# Mutating a minibinder against dihydrofolate reductase

The target was dihydrofolate reductase from Pseudomonadota.

Target sequence: MTPDRPATPELVLVAAVADNDVIGRDNALPWHLPADLAHFKALTLDRPIVMGRRTWESLPGLLPRRRHLVLTHDRHYRAEGAEVVHSLDAAIAAAGVVEQLMIVGGARVYAEALARAGRIQLTRVHAEVAGDARFPALDPAQWREVTRHERPADARNRHAMSFVELERVAD

Starting minibinder: MEEEIDERVEKKRPEIDSKREKFEKYYPKISFDDFIKTQVKRLKRQAKRLSKIKDPEERKEAIDILFNNAMGFLLEHFE

This is the structural model for those sequences.
Amino acid sequence: MTPDRPATPELVLVAAVADNDVIGRDNALPWHLPADLAHFKALTLDRPIVMGRRTWESLPGLLPRRRHLVLTHDRHYRAEGAEVVHSLDAAIAAAGVVEQLMIVGGARVYAEALARAGRIQLTRVHAEVAGDARFPALDPAQWREVTRHERPADARNRHAMSFVELERVAD
Amino acid sequence: MEEEIDERVEKKRPEIDSKREKFEKYYPKISFDDFIKTQVKRLKRQAKRLSKIKDPEERKEAIDILFNNAMGFLLEHFE
Repeated sequence: MTPDRPATPELVLVAAVADNDVIGRDNALPWHLPADLAHFKALTLDRPIVMGRRTWESLPGLLPRRRHLVLTHDRHYRAEGAEVVHSLDAAIAAAGVVEQLMIVGGARVYAEALARAGRIQLTRVHAEVAGDARFPALDPAQWREVTRHERPADARNRHAMSFVELERVAD
Repeated sequence: MEEEIDERVEKKRPEIDSKREKFEKYYPKISFDDFIKTQVKRLKRQAKRLSKIKDPEERKEAIDILFNNAMGFLLEHFE
């Protein structure tokens, strides 16, 4: 291929994070929140998603209308239905010409991608929960809240949530 | 625990099976039956880790959360 791609995709972190920064427990979500599940679908549909091996091995592996890129250092790892890549640069290259590349976890992948991400779609789950995986610390000088939508708890969603969009501060 | 997961999955089997056509449209080279078997195997492995929670009420809640999330992804995202 002679011409280079005209631009690299914007890297967007998509995460649901408790008040104590927990994102998971024992390779599983520590909550069941259908409203956040629907929000995740809306954010990621028709966009490539990048995840670590542990996230891939949990439900929900193969989701309709999303290319799955599994980021792992295990060069022998195989993931039927997904593309296995061994670096963030390889994930970006494999995504091709797309506007956004969605980073969907886990903790190690979030931490690796954070330095290069321009946007975070953050669900604040308004609870403190027990867990063993945490979202990386955000430098408040580097991230500006651009939108926020509050979503109260209800019969199907035990915790209230805030759907927050953060944008990396230029300069 | 594995038996409980199997019973809960079987109660949802008609809903799960209703997603076959959409799955096969997007992933025609992957057997839907093999995919579901893999997801159930992963679910059982996750449930086994949670079975180590000592408090029975906490353990039951964690298993319920795990199962409900798995079904939510399978049923909601394949619409």

All structures and effects on binding were computed, and none was tested by experiment.

## 1. Position 76

Leucine in place of Glu76, in the binder's third helix, was predicted to be helpful and became part of the working design. Like glutamate, it touched target Ala38 and made a backbone hydrogen bond to Lys41, but it also reached Leu37. A nonpolar side chain probably suited this greasy patch better.

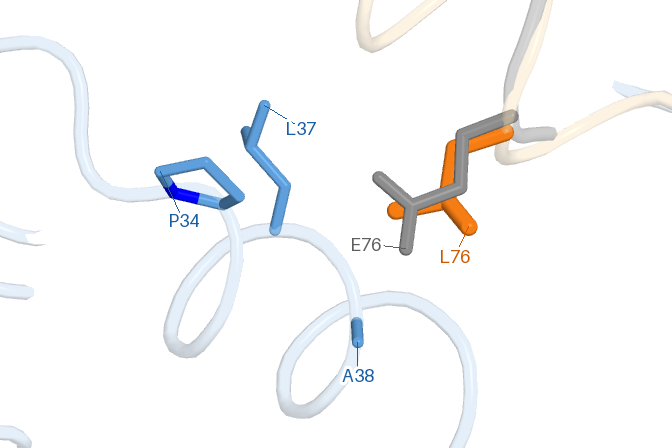
Leucine in place of Glu76 near target Leu37 and Ala38, with the old side chain gray, the new one orange and target residues blue. Only one of the repeated predictions is pictured each time, with dashes for its possible hydrogen bonds; a bond that most other predictions lack is treated as absent in the text.

## 2. Positions 27, 35 and 77

Phenylalanine in place of Tyr27, tyrosine in place of Phe35 and glutamate in place of His77 were together predicted to be helpful, and all were kept. Phe27, in a binder loop, lost tyrosine's hydrogen bonds but rested against target Leu62 and Pro64. Tyr35, in the second helix, added a hydrogen bond to the target's Leu62 backbone. Glu77 gave up histidine's contacts with target Leu37 and Phe40 but formed a salt bridge with Arg66. This round could not apportion the credit.

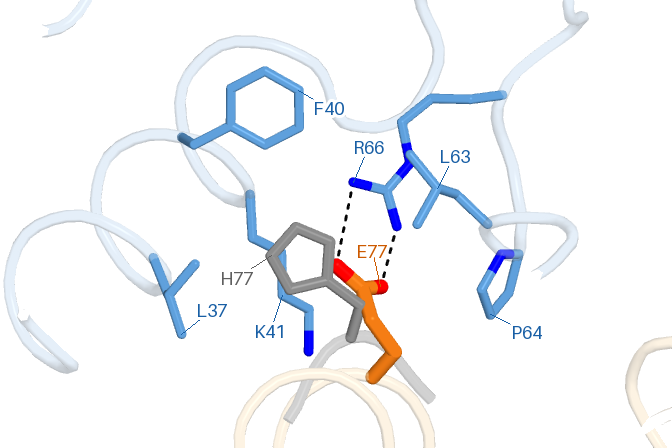
Glutamate in place of His77, with target Leu37, Phe40, Lys41 and Arg66.

## 3. Positions 46, 76 and 77

Glutamate in place of Gln46, phenylalanine in place of Leu76 and lysine in place of Glu77 were predicted to be very harmful in combination and were dropped. The variant could not be placed reliably on the target, leaving the cause uncertain. Losing the Gln46 hydrogen bond to the target's Asn27 backbone, crowding at position 76 and repulsion from target Arg66 were all possibilities.

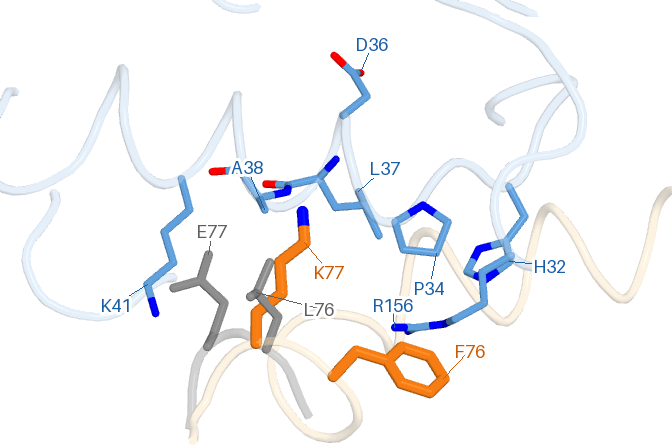
Lysine in place of Glu77 and phenylalanine in place of Leu76, overlaid on the earlier pose near target Leu37, Ala38 and Lys41.

## 4. Position 58

Alanine in place of Glu58 was predicted to be harmless but brought no gain, so glutamate stayed. The mutation removed a salt bridge between the third helix and target Arg25. That pairing apparently contributed little, as is common when water can reach the charges.

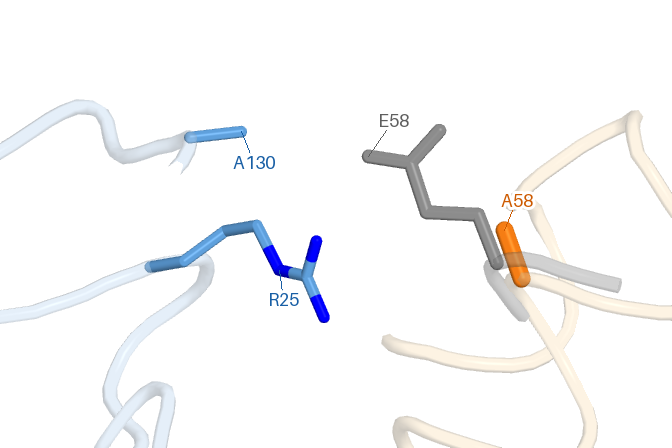
Alanine in place of Glu58, with target Arg25 and Ala130.

## 5. Positions 35, 53 and 78

A variant with glutamine in place of Tyr35, leucine in place of Ile53 and proline in place of Phe78 was predicted to be severely harmful and was discarded. Gln35 lacked the hydrogen bond to the target's Leu62 backbone, while Leu53 still touched target Arg25. Pro78 left target Pro64 and only grazed Arg65, and neighboring Glu77 lost its packing. Proline may have distorted the helix end, though its effect was not isolated.

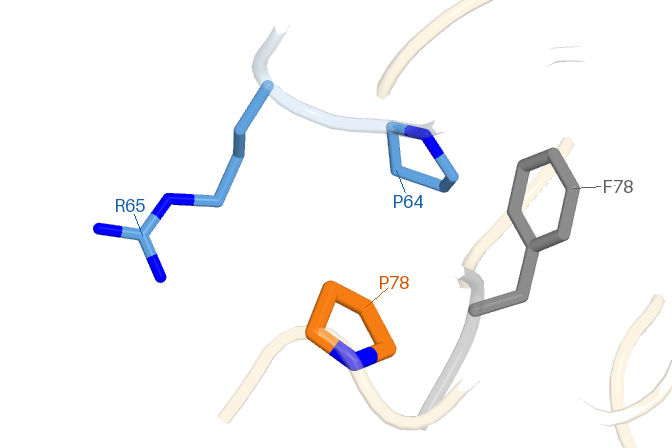
Proline in place of Phe78 near target Pro64 and Arg65, with the old binder overlaid on the new pose.

## 6. Position 77

Leucine in place of Glu77 was predicted to be very harmful, and the working design stood. Leucine lay against target Leu37, Lys41 and Leu63 but could not form the salt bridge with Arg66. Binder Arg42, Gln46 and Leu50 also lost contacts. Nonpolar packing seemed a poor substitute for charge pairing here.

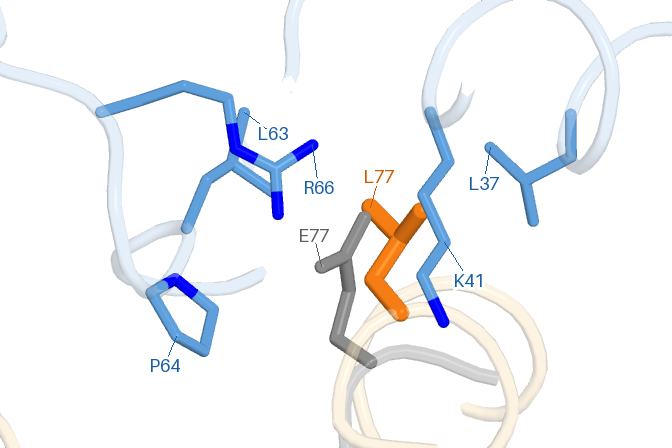
Leucine in place of Glu77, with target Leu37, Lys41, Leu63 and Arg66.

## 7. Position 73

Methionine in place of Phe73 was predicted to be helpful and was carried forward. Both side chains reached from the third helix to target Pro60 and Leu63. Elsewhere, binder Phe27 gained contact with target Leu63, and binder Arg42 with target Glu57. The slimmer, flexible methionine may have let the surfaces settle together.

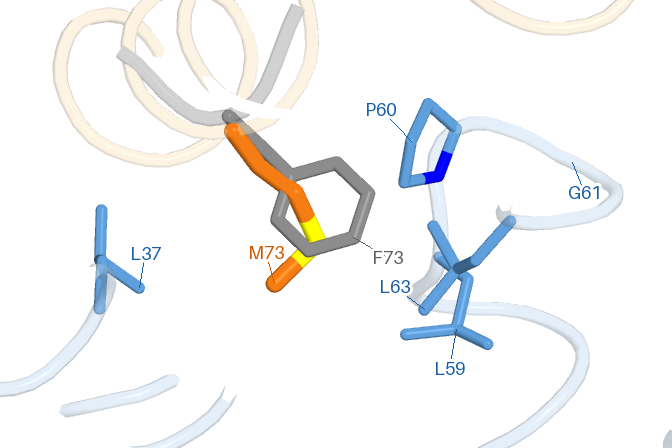
Methionine in place of Phe73, with target Leu59, Pro60 and Leu63.

## 8. Position 60

With glutamine in place of Lys60, the change was predicted to be neutral and was not kept. Neither side chain made lasting contact with the target from this part of the third helix, which probably explained the indifference.

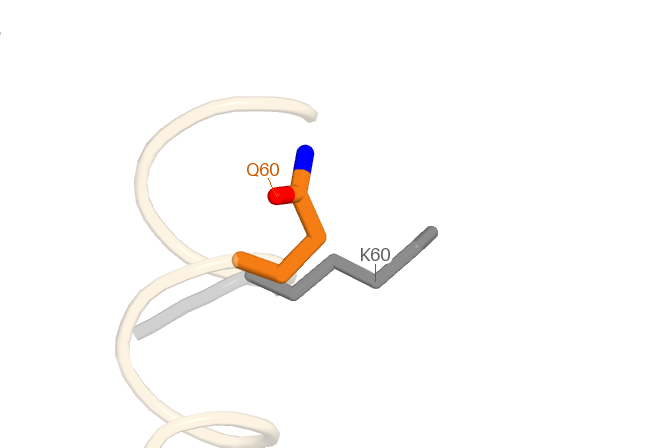
Glutamine in place of Lys60, with no target residue close enough to draw.

## 9. Position 70

Methionine in place of Ala70 was predicted to be harmless, without improving the working design, and was left out. The longer side chain reached target Ser58 and Pro60, which alanine had not, but binder Gln46 lost its contact with Ser58. Gain and loss may have canceled.

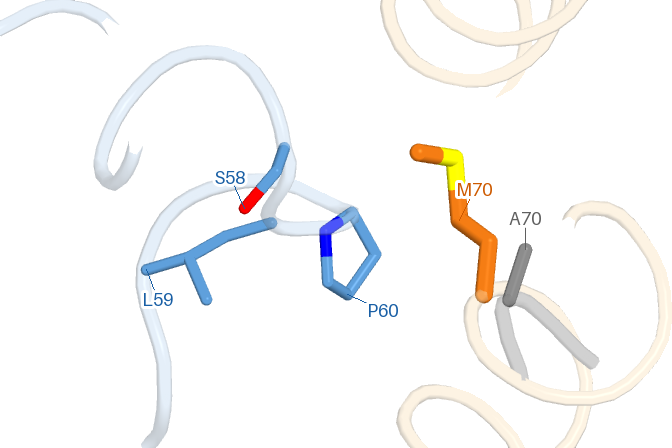
Methionine in place of Ala70, with target Ser58, Leu59 and Pro60.

## 10. Position 68

Aspartate in place of Asn68 was predicted to make little difference, so asparagine remained. These similarly shaped side chains both leaned on target His32, suggesting that this third-helix contact was insensitive to the added charge.

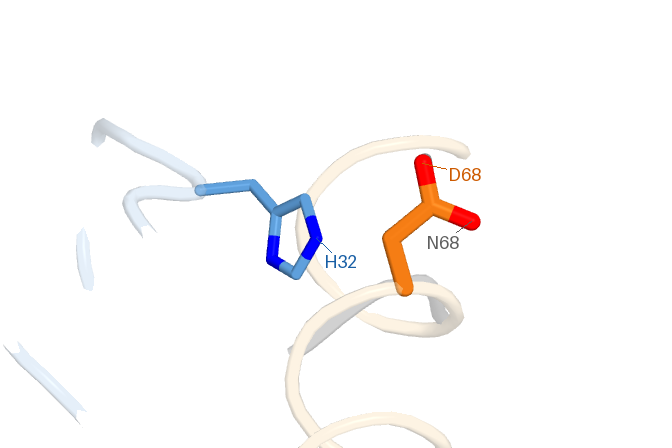
Aspartate in place of Asn68, with target His32.

## 11. Position 77

Lysine in place of Glu77, this time alone, was predicted to be strongly harmful and was rejected. Lysine held no stable contact with the target, and binder Leu76 came away from target Leu37 and Ala38. A positive charge was probably repelled by target Lys41 and Arg66. This mutation might alone have accounted for the outcome of round 3.

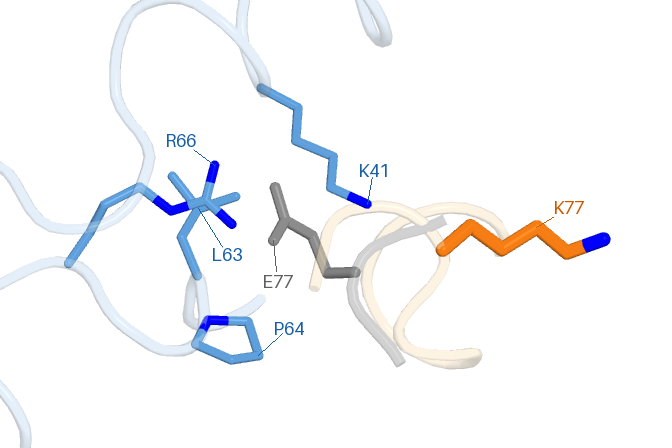
Lysine in place of Glu77, with target Lys41, Leu63, Pro64 and Arg66.

## 12. Position 35

Methionine in place of Tyr35 was predicted to be harmful, and tyrosine was retained. Tyrosine had covered target Gly61 and Leu62 and hydrogen-bonded to the Leu62 backbone, whereas methionine merely brushed Pro60. Binder Phe27 also lost touch with target Leu63. The target loop seemed to prefer a broad ring with a hydrogen-bond donor.

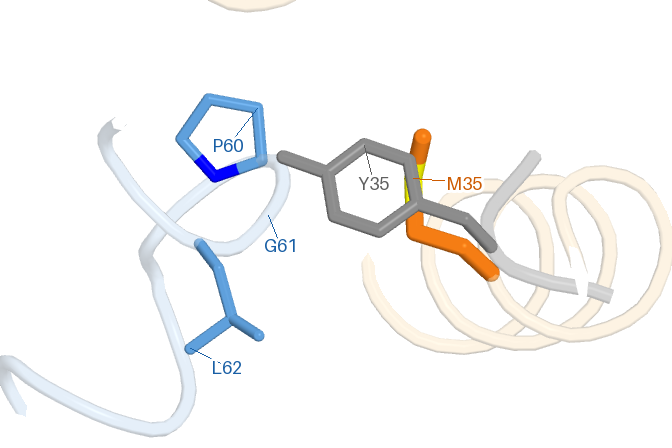
Methionine in place of Tyr35, with target Pro60, Gly61 and Leu62.

## 13. Positions 58, 77 and 79

Aspartate in place of Glu58, glutamine in place of Glu77 and alanine in place of Glu79 were jointly predicted to be harmful and were set aside. Asp58 preserved the salt bridge with target Arg25, and terminal Glu79 had hardly contacted the target. Gln77 reduced the salt bridge with target Arg66 to a hydrogen bond and lost contact with Lys41. Given rounds 6 and 11, it was the likeliest cause, though not a proven one.

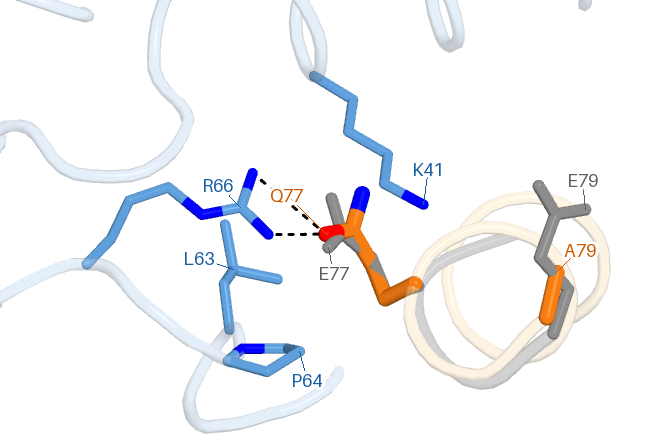
Glutamine in place of Glu77 and alanine in place of Glu79, with target Lys41, Pro64 and Arg66.

## 14. Positions 27, 42 and 69

Threonine in place of Phe27, aspartate in place of Arg42 and aspartate in place of Asn69 were predicted to be very harmful as a set, and none was adopted. No trustworthy binding arrangement emerged. In the working design, Phe27 had covered target Leu62 through Pro64, Arg42 had hydrogen-bonded to the backbone of target Trp56 and Leu59, and Asn69 to the target's Trp31 backbone and His32. Threonine offers less nonpolar surface and aspartate cannot donate hydrogen bonds to backbone carbonyls, so any of these could have mattered.

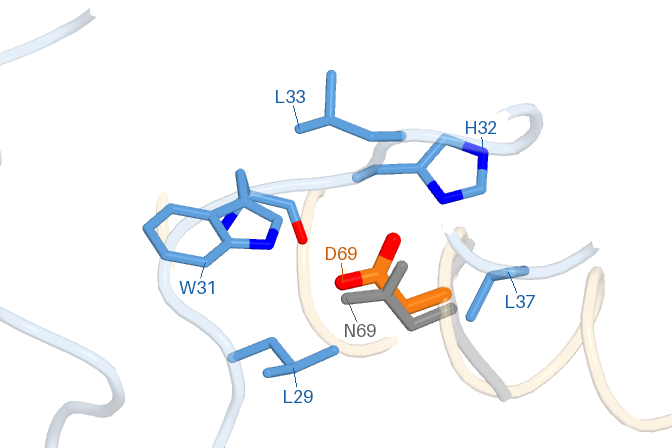
Aspartate in place of Asn69, overlaid on the earlier pose near target Trp31 and His32.

## 15. Position 65

Valine in place of Ile65 was predicted to be harmless, though no better, and isoleucine stayed. The shorter side chain, in the third helix, still touched target Trp31 but no longer Pro30, a contact that appeared dispensable.

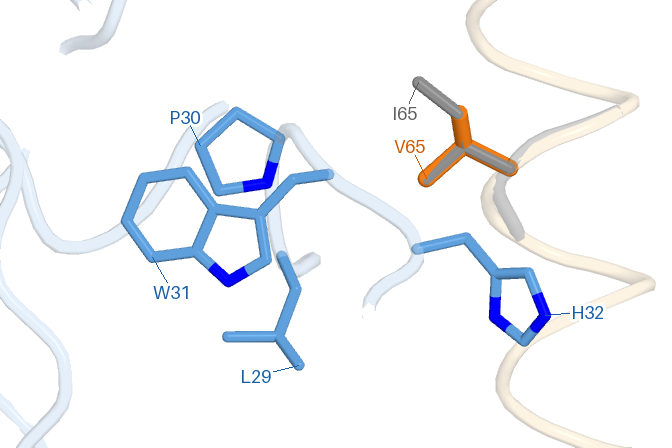
Valine in place of Ile65, with target Pro30 and Trp31.

## 16. Position 61

Asparagine in place of Glu61 was predicted to be neutral and was not taken up. The salt bridge from the third helix to target Arg158 dwindled to a glancing contact. Like the Arg25 pairing, it seemed to add little.

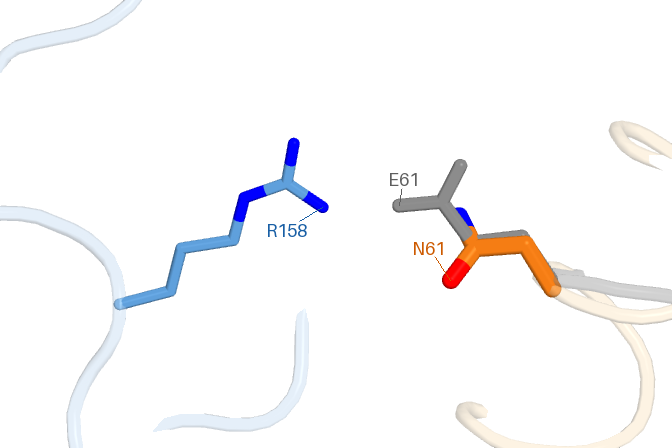
Asparagine in place of Glu61, with target Arg158.

## The best design and what the target wants

The working design from round 7 was best overall, carrying Phe27, Tyr35, Met73, Leu76 and Glu77. It was predicted to be far better than the start, and its interface was modeled with confidence.

Final sequence: MEEEIDERVEKKRPEIDSKREKFEKYFPKISFDDYIKTQVKRLKRQAKRLSKIKDPEERKEAIDILFNNAMGMLLLEFE

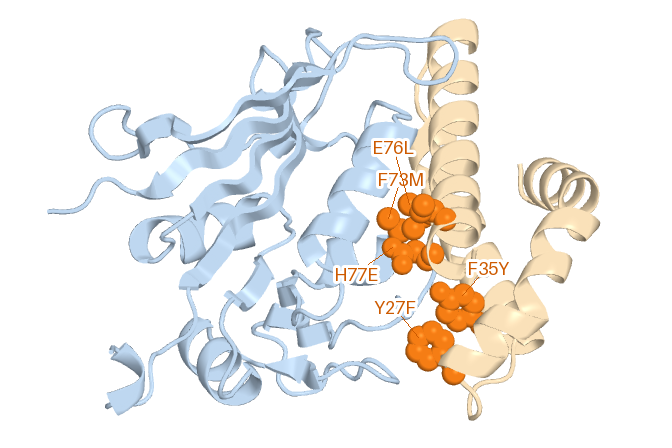
The final complex, with the target pale blue, the binder pale orange and side chains that differ from the start as orange spheres.

The predictions favored a binder that gripped the target's Pro60–Arg66 loop and the nearby helix bearing Leu37 and Lys41. The clearest preference was for glutamate at binder position 77, paired with target Arg66. Around it, they favored leucine at 76 against target Leu37 and Ala38, flexible methionine at 73 against Pro60 and Leu63, and tyrosine at 35 for packing and hydrogen bonding at Leu62.

Aromatic rings at binder positions 27 and 78 and hydrogen-bond donors at 42, 46 and 69 also looked worth keeping, although they were changed only alongside other mutations. Positions 58, 60, 61, 65, 68 and 70 tolerated the substitutions tried.

The predictions argued against a positive or nonpolar side chain at 77, against giving up the ring at 35, and against assuming that every salt bridge or added contact improves a design.